# Designing a nanobody against a DUF1667 domain-containing protein from Bacillota

Target sequence: MRELTCIRCPMGCVMSIEEKDGQFIVTGNTCPRGREYAVSEMTNPVRTFSVAVRVKGGDRGAVAVRVDGAVNKKYILPVADFARHMTLTAPVKEGQIIAENVLGSGANLIATAAVNGVER

Starting nanobody, numbered sequentially along the chain: QVQLVESGGGLVQAGGSLRLSCTASGYTGSFLLMAWYRQAPGKERELVAAIYEDGSTMYADSVKGRFTISRDNTKNTVSLQMDSLKPEDTAVYYCNAYGRRSSGGGYKQFWGQGTQVTVSS

Predicted starting complex, target first:
């Protein structure tokens, strides 16, 4: 039994969802998209997010990276931990793919800004 | 060319054990992460366990306490000790690794071809 607020439209319907006998029972939605969102949240909750990654040899010591699509929320902590273990070498280009299909999430990890090289 | 080759799969009765092994060839250096994924028929591939270069690990909740991942960075080998196996562990298990690209920055992942693990009741 869980309450959710639909984010699919400005209505912001407050819904209830529960699983019975392998079926999801959704109430409080005004439209089919609310039901779809509620079932998705119970079965495949997805999020976007960003994390910092270390950069060596650059005009900054770190750059924010993000997933380029929504991923199941179960990937948030593992991807953040993955990013904590990475070190990039400058230069880094804005939009550069840092890791494809990160941890099997279905999304790439991409740099959100450039970091220029500074070594001579 | 980088190749990941798995071994150790097979048929085992519930409650039994198997040890999977994967050796990478053709890669210079140490992988940032080596991991095992699994895919049962009709299901999406899921991360089972991963181990970083520094030895820190991640496990899926469904295998914690039963599976142990380990690696040998000098041989680029990763192993998965699977104990207390259950029928729901039946799947094709895939070796995976992330290594630095030789140029252009970032990381590239590599996959093995998979090894079947079947756990009978």
């Amino acid at each position: 039994m869980r309450e959710l607020t639909c984010i699919r439209c400005p209505m912001g319907c407050v819904m209830s969802i529960e699983e019975k006998d392998g079926q999801f029972i959704v109430t409080g939605n005004t439209c089919p998209r609310g039901r779809e969102y509620a079932v998705s949240e119970m079965t495949n909750p997805v999020r976007t997010f960003s994390v910092a990654v270390r950069v060596k040899g650059g005009d900054r010591g770190a750059v924010a990276v993000r997933v380029d699509g929504a991923v199941n929320k179960k990937y948030i902590l593992p991807v953040a931990d993955f990013a904590r273990h990475m070190t990039l070498t400058a230069p880094v280009k804005e939009g550069q793919i840092i890791a494809e299909n990160v941890l099997g999430s279905g999304a790439n990890l991409i740099a959100t800004a450039a970091v220029n090289g500074v070594e001579r | 060319q980088v190749q990941l080759v798995e071994s150790g799969g097979g048929l085992v009765q519930a409650g039994g054990s198997l040890r999977l092994s994967c050796t990478a060839s053709g890669y210079t250096g140490s992988f940032l992460l080596m991991a095992w994924y699994r895919q049962a028929p009709g299901k999406e591939r899921e991360l089972v366990a991963a181990i970083y270069e520094d030895g820190s690990t991640m496990y899926a909740d469904s295998v914690k306490g039963r599976f142990t991942i380990s690696r040998d960075n000098t041989k680029n080998t990763v192993s998965l000790q699977m104990d207390s196996l259950k029928p729901e562990d039946t799947a094709v298990y895939y070796c995976n690794a992330y290594g630095r690209r030789s140029s252009g920055g970032g990381y590239k992942q590599f996959w093995g071809q998979g090894t079947q693990v079947t756990v009978s009741s």

All structures and binding changes here are computational predictions, unconfirmed by measurement.

## Candidate 1

Problem: What does Y52V do in the binder's CDR2?

Solution: The modelled interface deteriorates. Tyrosine lies against target D81, F82 and H85 and hydrogen-bonds to the F82 backbone. Valine, short and nonpolar, keeps only H85, and new packing elsewhere apparently cannot compensate.

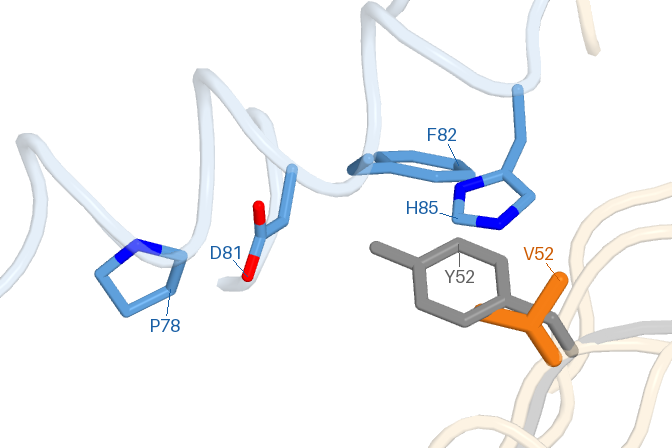
Y52V near target P78, D81, F82 and H85, with the old side chain gray, the new one orange and target residues blue. Dashes in these pictures mark polar contacts in a single prediction; the description keeps to bonds found in a majority of the models.

## Candidate 2

Problem: How does L32A in CDR1 fare?

Solution: Computed binding holds steady. Alanine trades leucine's contacts with target F82 and H85 for one with M86, suggesting that bulk here is dispensable.

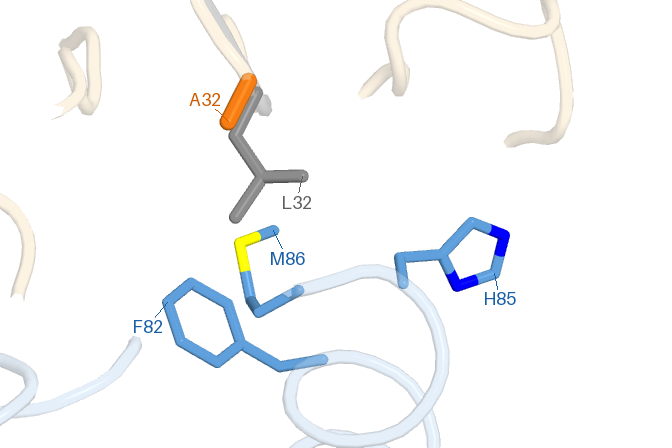
L32A beside target F82, H85 and M86.

## Candidate 3

Problem: What follows from Y107W in CDR3?

Solution: Computed binding goes down. Tryptophan keeps the packing on target M86 and adds L88 and I98, but loses tyrosine's hydrogen bond to the T87 backbone. The hydroxyl may matter more than extra surface.

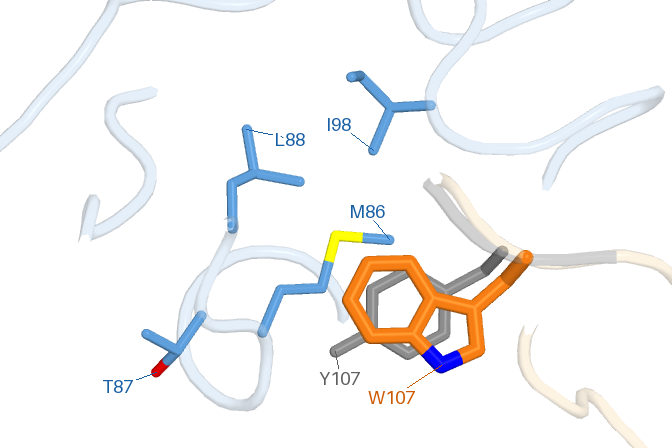
Y107W with target M86, T87, L88 and I98.

## Candidate 4

Problem: Does S56N in CDR2 change anything?

Solution: It is level by the score. Serine hydrogen-bonds to target H85, whereas asparagine only grazes it, so that bond seems expendable.

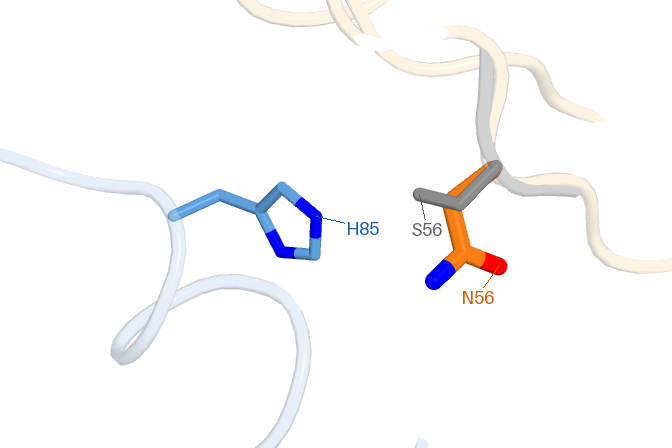
S56N next to target H85.

## Candidate 5

Problem: What happens with L32P in CDR1?

Solution: Predicted stability is essentially unchanged. Proline gives up target F82 and H85, and binder Y98 and R100 lose bonds to the target's N101 and T87 backbones. The contacts do not explain this tolerance.

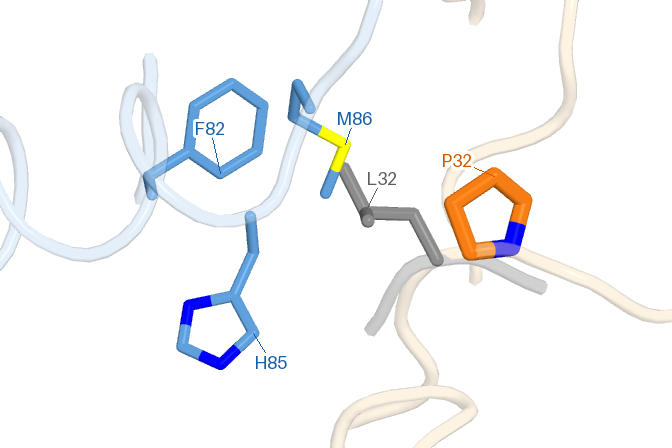
L32P near target F82, H85 and M86.

## Candidate 6

Problem: How do L32I in CDR1 and G105S in CDR3 fare together?

Solution: The modelled interface improves, and this candidate becomes the parent sequence. Isoleucine retains target F82 and H85 and adds M86. Where glycine merely brushes target Q96, serine bonds to it through its backbone and to the T89 backbone through its hydroxyl. Binder R101 also gains a bond to the target's I97 backbone. Either mutation could be responsible.

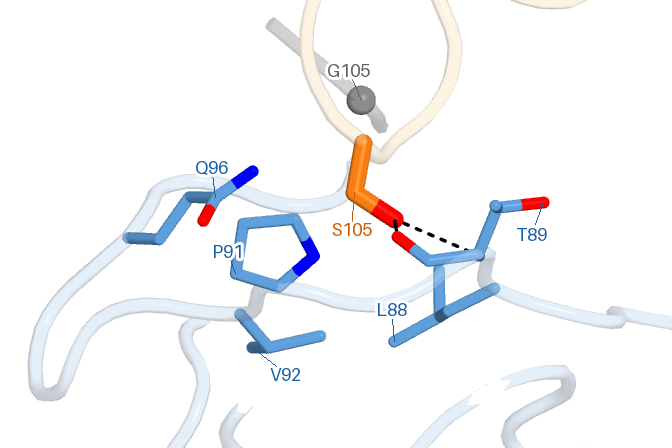
G105S among target L88, T89, P91, V92 and Q96.

## Candidate 7

Problem: What comes of pairing I32P in CDR1 with Y52R in CDR2?

Solution: Computed binding goes down sharply. Arginine forms a salt bridge with target D81 but abandons F82, while proline loses F82, H85 and M86. Binder R100 and R101 also lose hydrogen bonds. Since proline was tolerated earlier, arginine or the combination is the likelier cause.

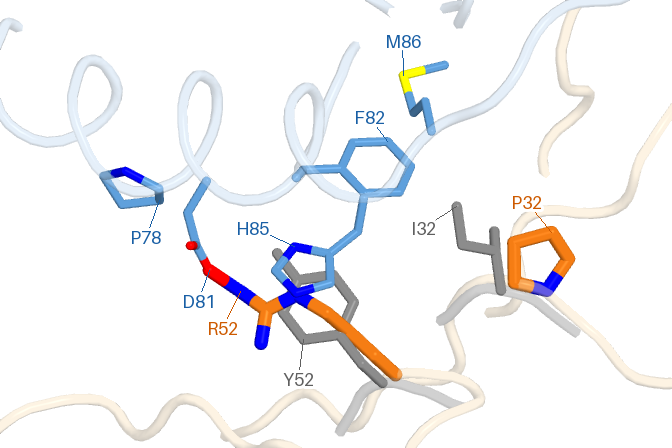
Y52R and I32P with target P78, D81, F82, H85 and M86.

## Candidate 8

Problem: What is the effect of L33A in CDR1 with S105Y in CDR3?

Solution: The pair is predicted to destabilize the complex greatly. Alanine still touches target F82, though with less nonpolar surface. Tyrosine rests on target P91, forfeiting serine's bonds to T89 and Q96. A thinner contact and a disturbed loop could both contribute.

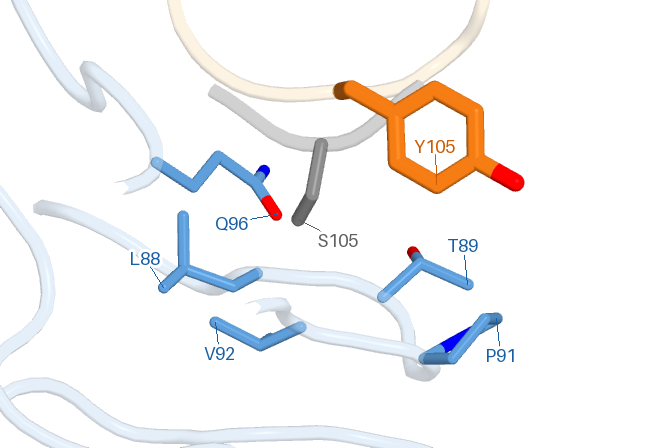
S105Y near target L88, T89, P91, V92 and Q96.

## Candidate 9

Problem: How does CDR3 respond to Y98K plus Y107Q?

Solution: This candidate is far inferior by the score. The tyrosines cover target F82 and M86 and bond to the L103 and T87 backbones. Flexible polar replacements probably suit this greasy patch poorly, but no reliable binding pose emerges, so their contacts are unknown.

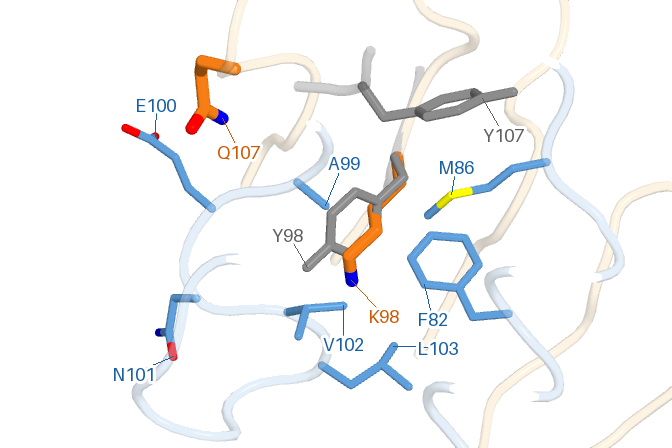
Y98K and Y107Q laid onto the parent's pose, near target F82, M86, A99, E100, N101, V102 and L103.

## Candidate 10

Problem: What do M58Y in CDR2 and Y98W in CDR3 do?

Solution: Computed binding goes up, and both mutations enter the parent sequence. Tyrosine, like methionine, sits on target P78. Tryptophan sacrifices a bond to the target's L103 backbone but extends the packing from F82 to A99, V102 and L103. Fuller coverage of this nonpolar surface plausibly helps, although neither mutation is tested alone.

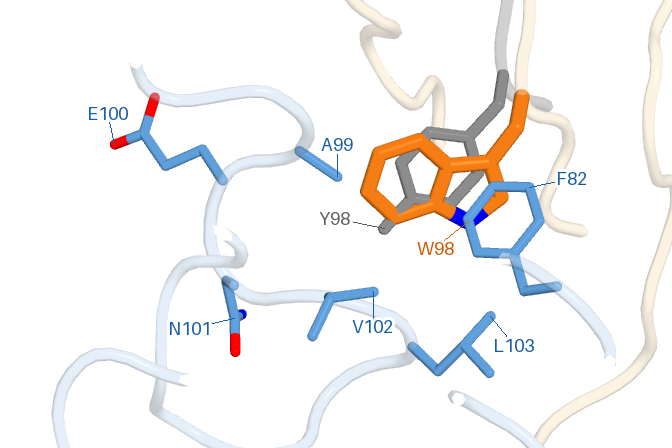
Y98W with target F82, A99, E100, N101, V102 and L103.

## Candidate 11

Problem: How does Y52N in CDR2 fare alongside Q109K in CDR3?

Solution: The modelled interface is about as good as before. Asparagine loses target F82 but keeps H85 and hydrogen-bonds to D81, as binder S56 now does. Lysine preserves glutamine's bond to the target's E100 backbone. Polar contacts may offset the missing ring, or lysine may mask a loss.

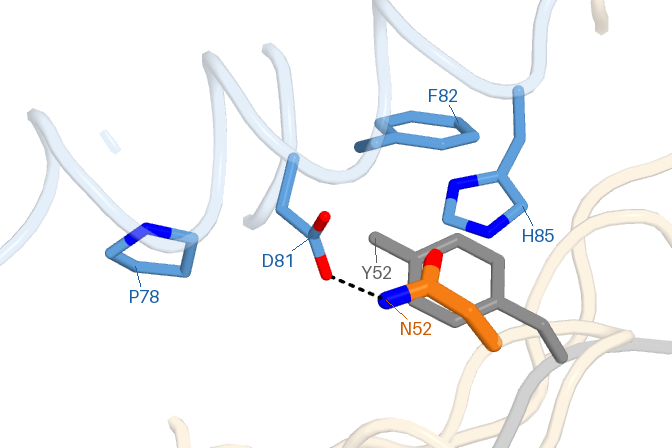
Y52N beside target P78, D81, F82 and H85.

## Candidate 12

Problem: What does S103N do in CDR3?

Solution: It is predicted to stabilize the complex and joins the parent sequence. Serine has no lasting target contact, and asparagine only skims T89. However, binder R100 now bonds to T89, and binder G104 pairs with it backbone to backbone, replacing the bond from S105. The benefit probably comes indirectly, through loop shape.

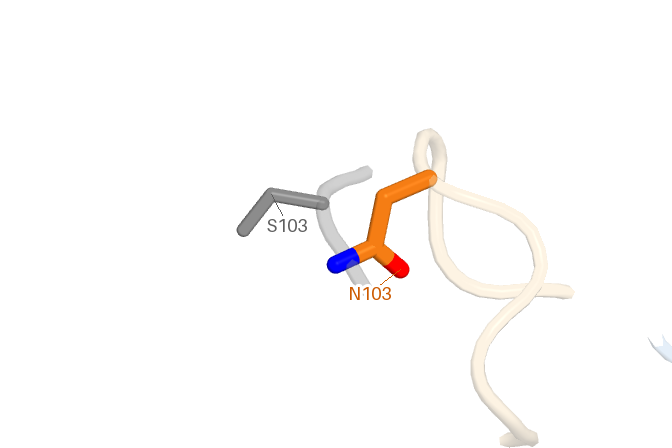
S103N, with no target residue close enough to draw.

## Candidate 13

Problem: What happens on reverting CDR1 with I32L?

Solution: Computed binding barely moves. Both isomers pack against target F82, H85 and M86, which hints that G105S drove the gain in candidate 6.

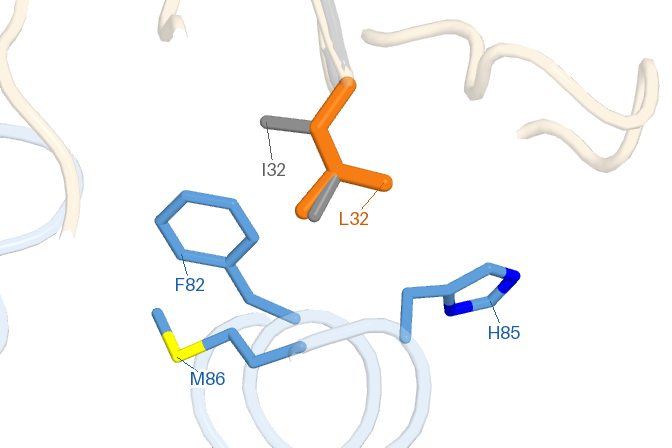
I32L against target F82, H85 and M86.

## Candidate 14

Problem: What results from S56P in CDR2 with G104S in CDR3?

Solution: The modelled interface deteriorates. Proline drops the hydrogen bond to target H85. Binder positions 104 and 100 both lose their bonds to target T89, though S105 regains its own. Glycine's flexibility may permit the backbone pairing, but proline could share the blame.

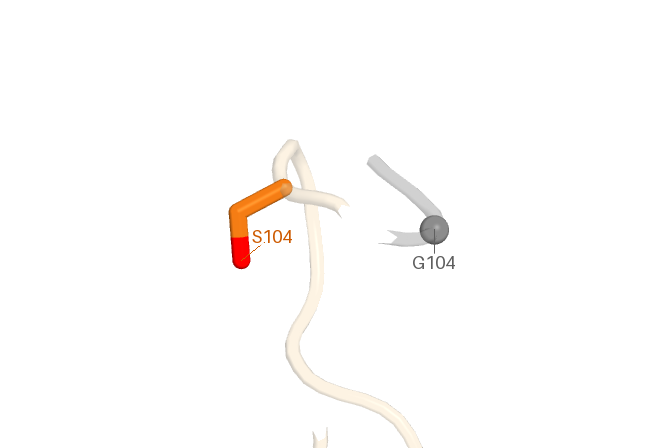
G104S, with the parent laid onto the new pose and no target residue close enough to draw.

## Candidate 15

Problem: How do L33D in CDR1 and D54N in CDR2 perform?

Solution: They are far inferior by the score. Aspartate takes leucine's place against target F82, and asparagine loses the hydrogen bond to H85. Pressing a negative charge against a nonpolar ring is probably costly, though the two effects cannot be separated.

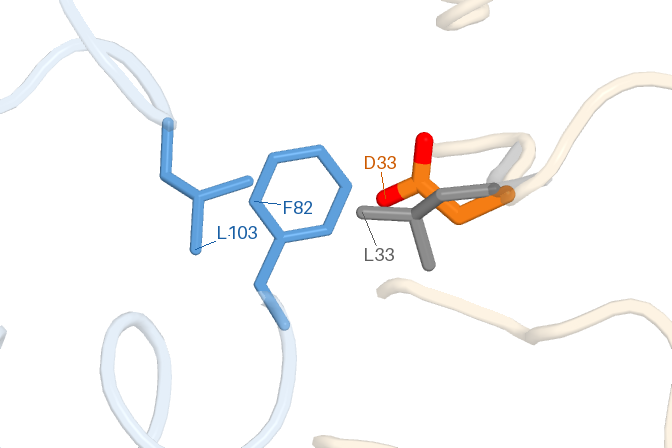
L33D near target F82 and L103.

## Candidate 16

Problem: What about S56L in CDR2 with Y107V in CDR3?

Solution: The pair is predicted to destabilize the complex. Leucine exchanges the bond to target H85 for packing on acidic D81. Valine keeps target M86 and adds F82 and A99, but cannot bond to T87, and binder R100 releases T87 and T89. As with Y107W, the missing hydroxyl is a plausible cause, though leucine may contribute.

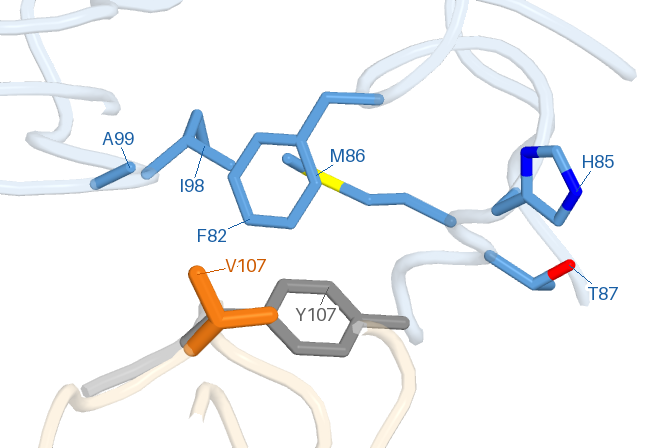
Y107V among target F82, H85, M86, T87, I98 and A99.

## Candidate 17

Problem: Does R101L in CDR3 make a difference?

Solution: Computed binding stays about the same. Arginine's bond to the target's I97 backbone disappears, as do binder R100's bonds to T87 and T89. None of these seems essential.

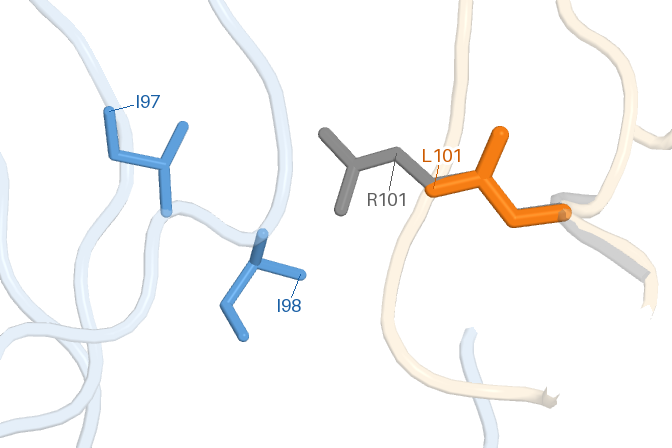
R101L near target I97 and I98.

## What this target wants

Candidate 12 is the overall best, carrying L32I, M58Y, Y98W, S103N and G105S. It is far superior to the start by the score, and its interface is modelled with confidence.

Final sequence: QVQLVESGGGLVQAGGSLRLSCTASGYTGSFILMAWYRQAPGKERELVAAIYEDGSTYYADSVKGRFTISRDNTKNTVSLQMDSLKPEDTAVYYCNAWGRRSNGSGYKQFWGQGTQVTVSS

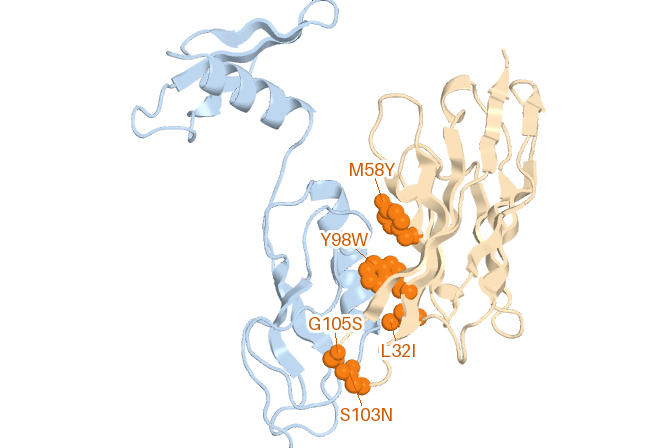
The final complex, with the target pale blue, the binder pale orange and side chains changed from the start as orange spheres.

The predictions favor nonpolar cover for target F82, M86, A99, V102 and L103, supplied by L33, W98 and Y107 on the binder. Tyrosine suits position 107 because it both packs and bonds to the target's T87 backbone. At binder position 52, they favor tyrosine against target D81, F82 and H85, though asparagine passes alongside Q109K. Binder D54 bonding to target H85 and an aromatic ring at 58 over target P78 are retained, without separate tests.

Near target T89 and Q96, the predictions favor a CDR3 with N103, G104 and S105, whose small or polar residues appear to position the backbone for hydrogen bonding. Binder positions 32 and 101 are forgiving, and 56 accepts asparagine.

They disfavor valine at binder position 52 and tryptophan at 107. With less certainty, since these come from paired mutations, they also argue against shrinking or charging 33, charging 52 or 98, removing the ring at 107, and enlarging 104 or 105.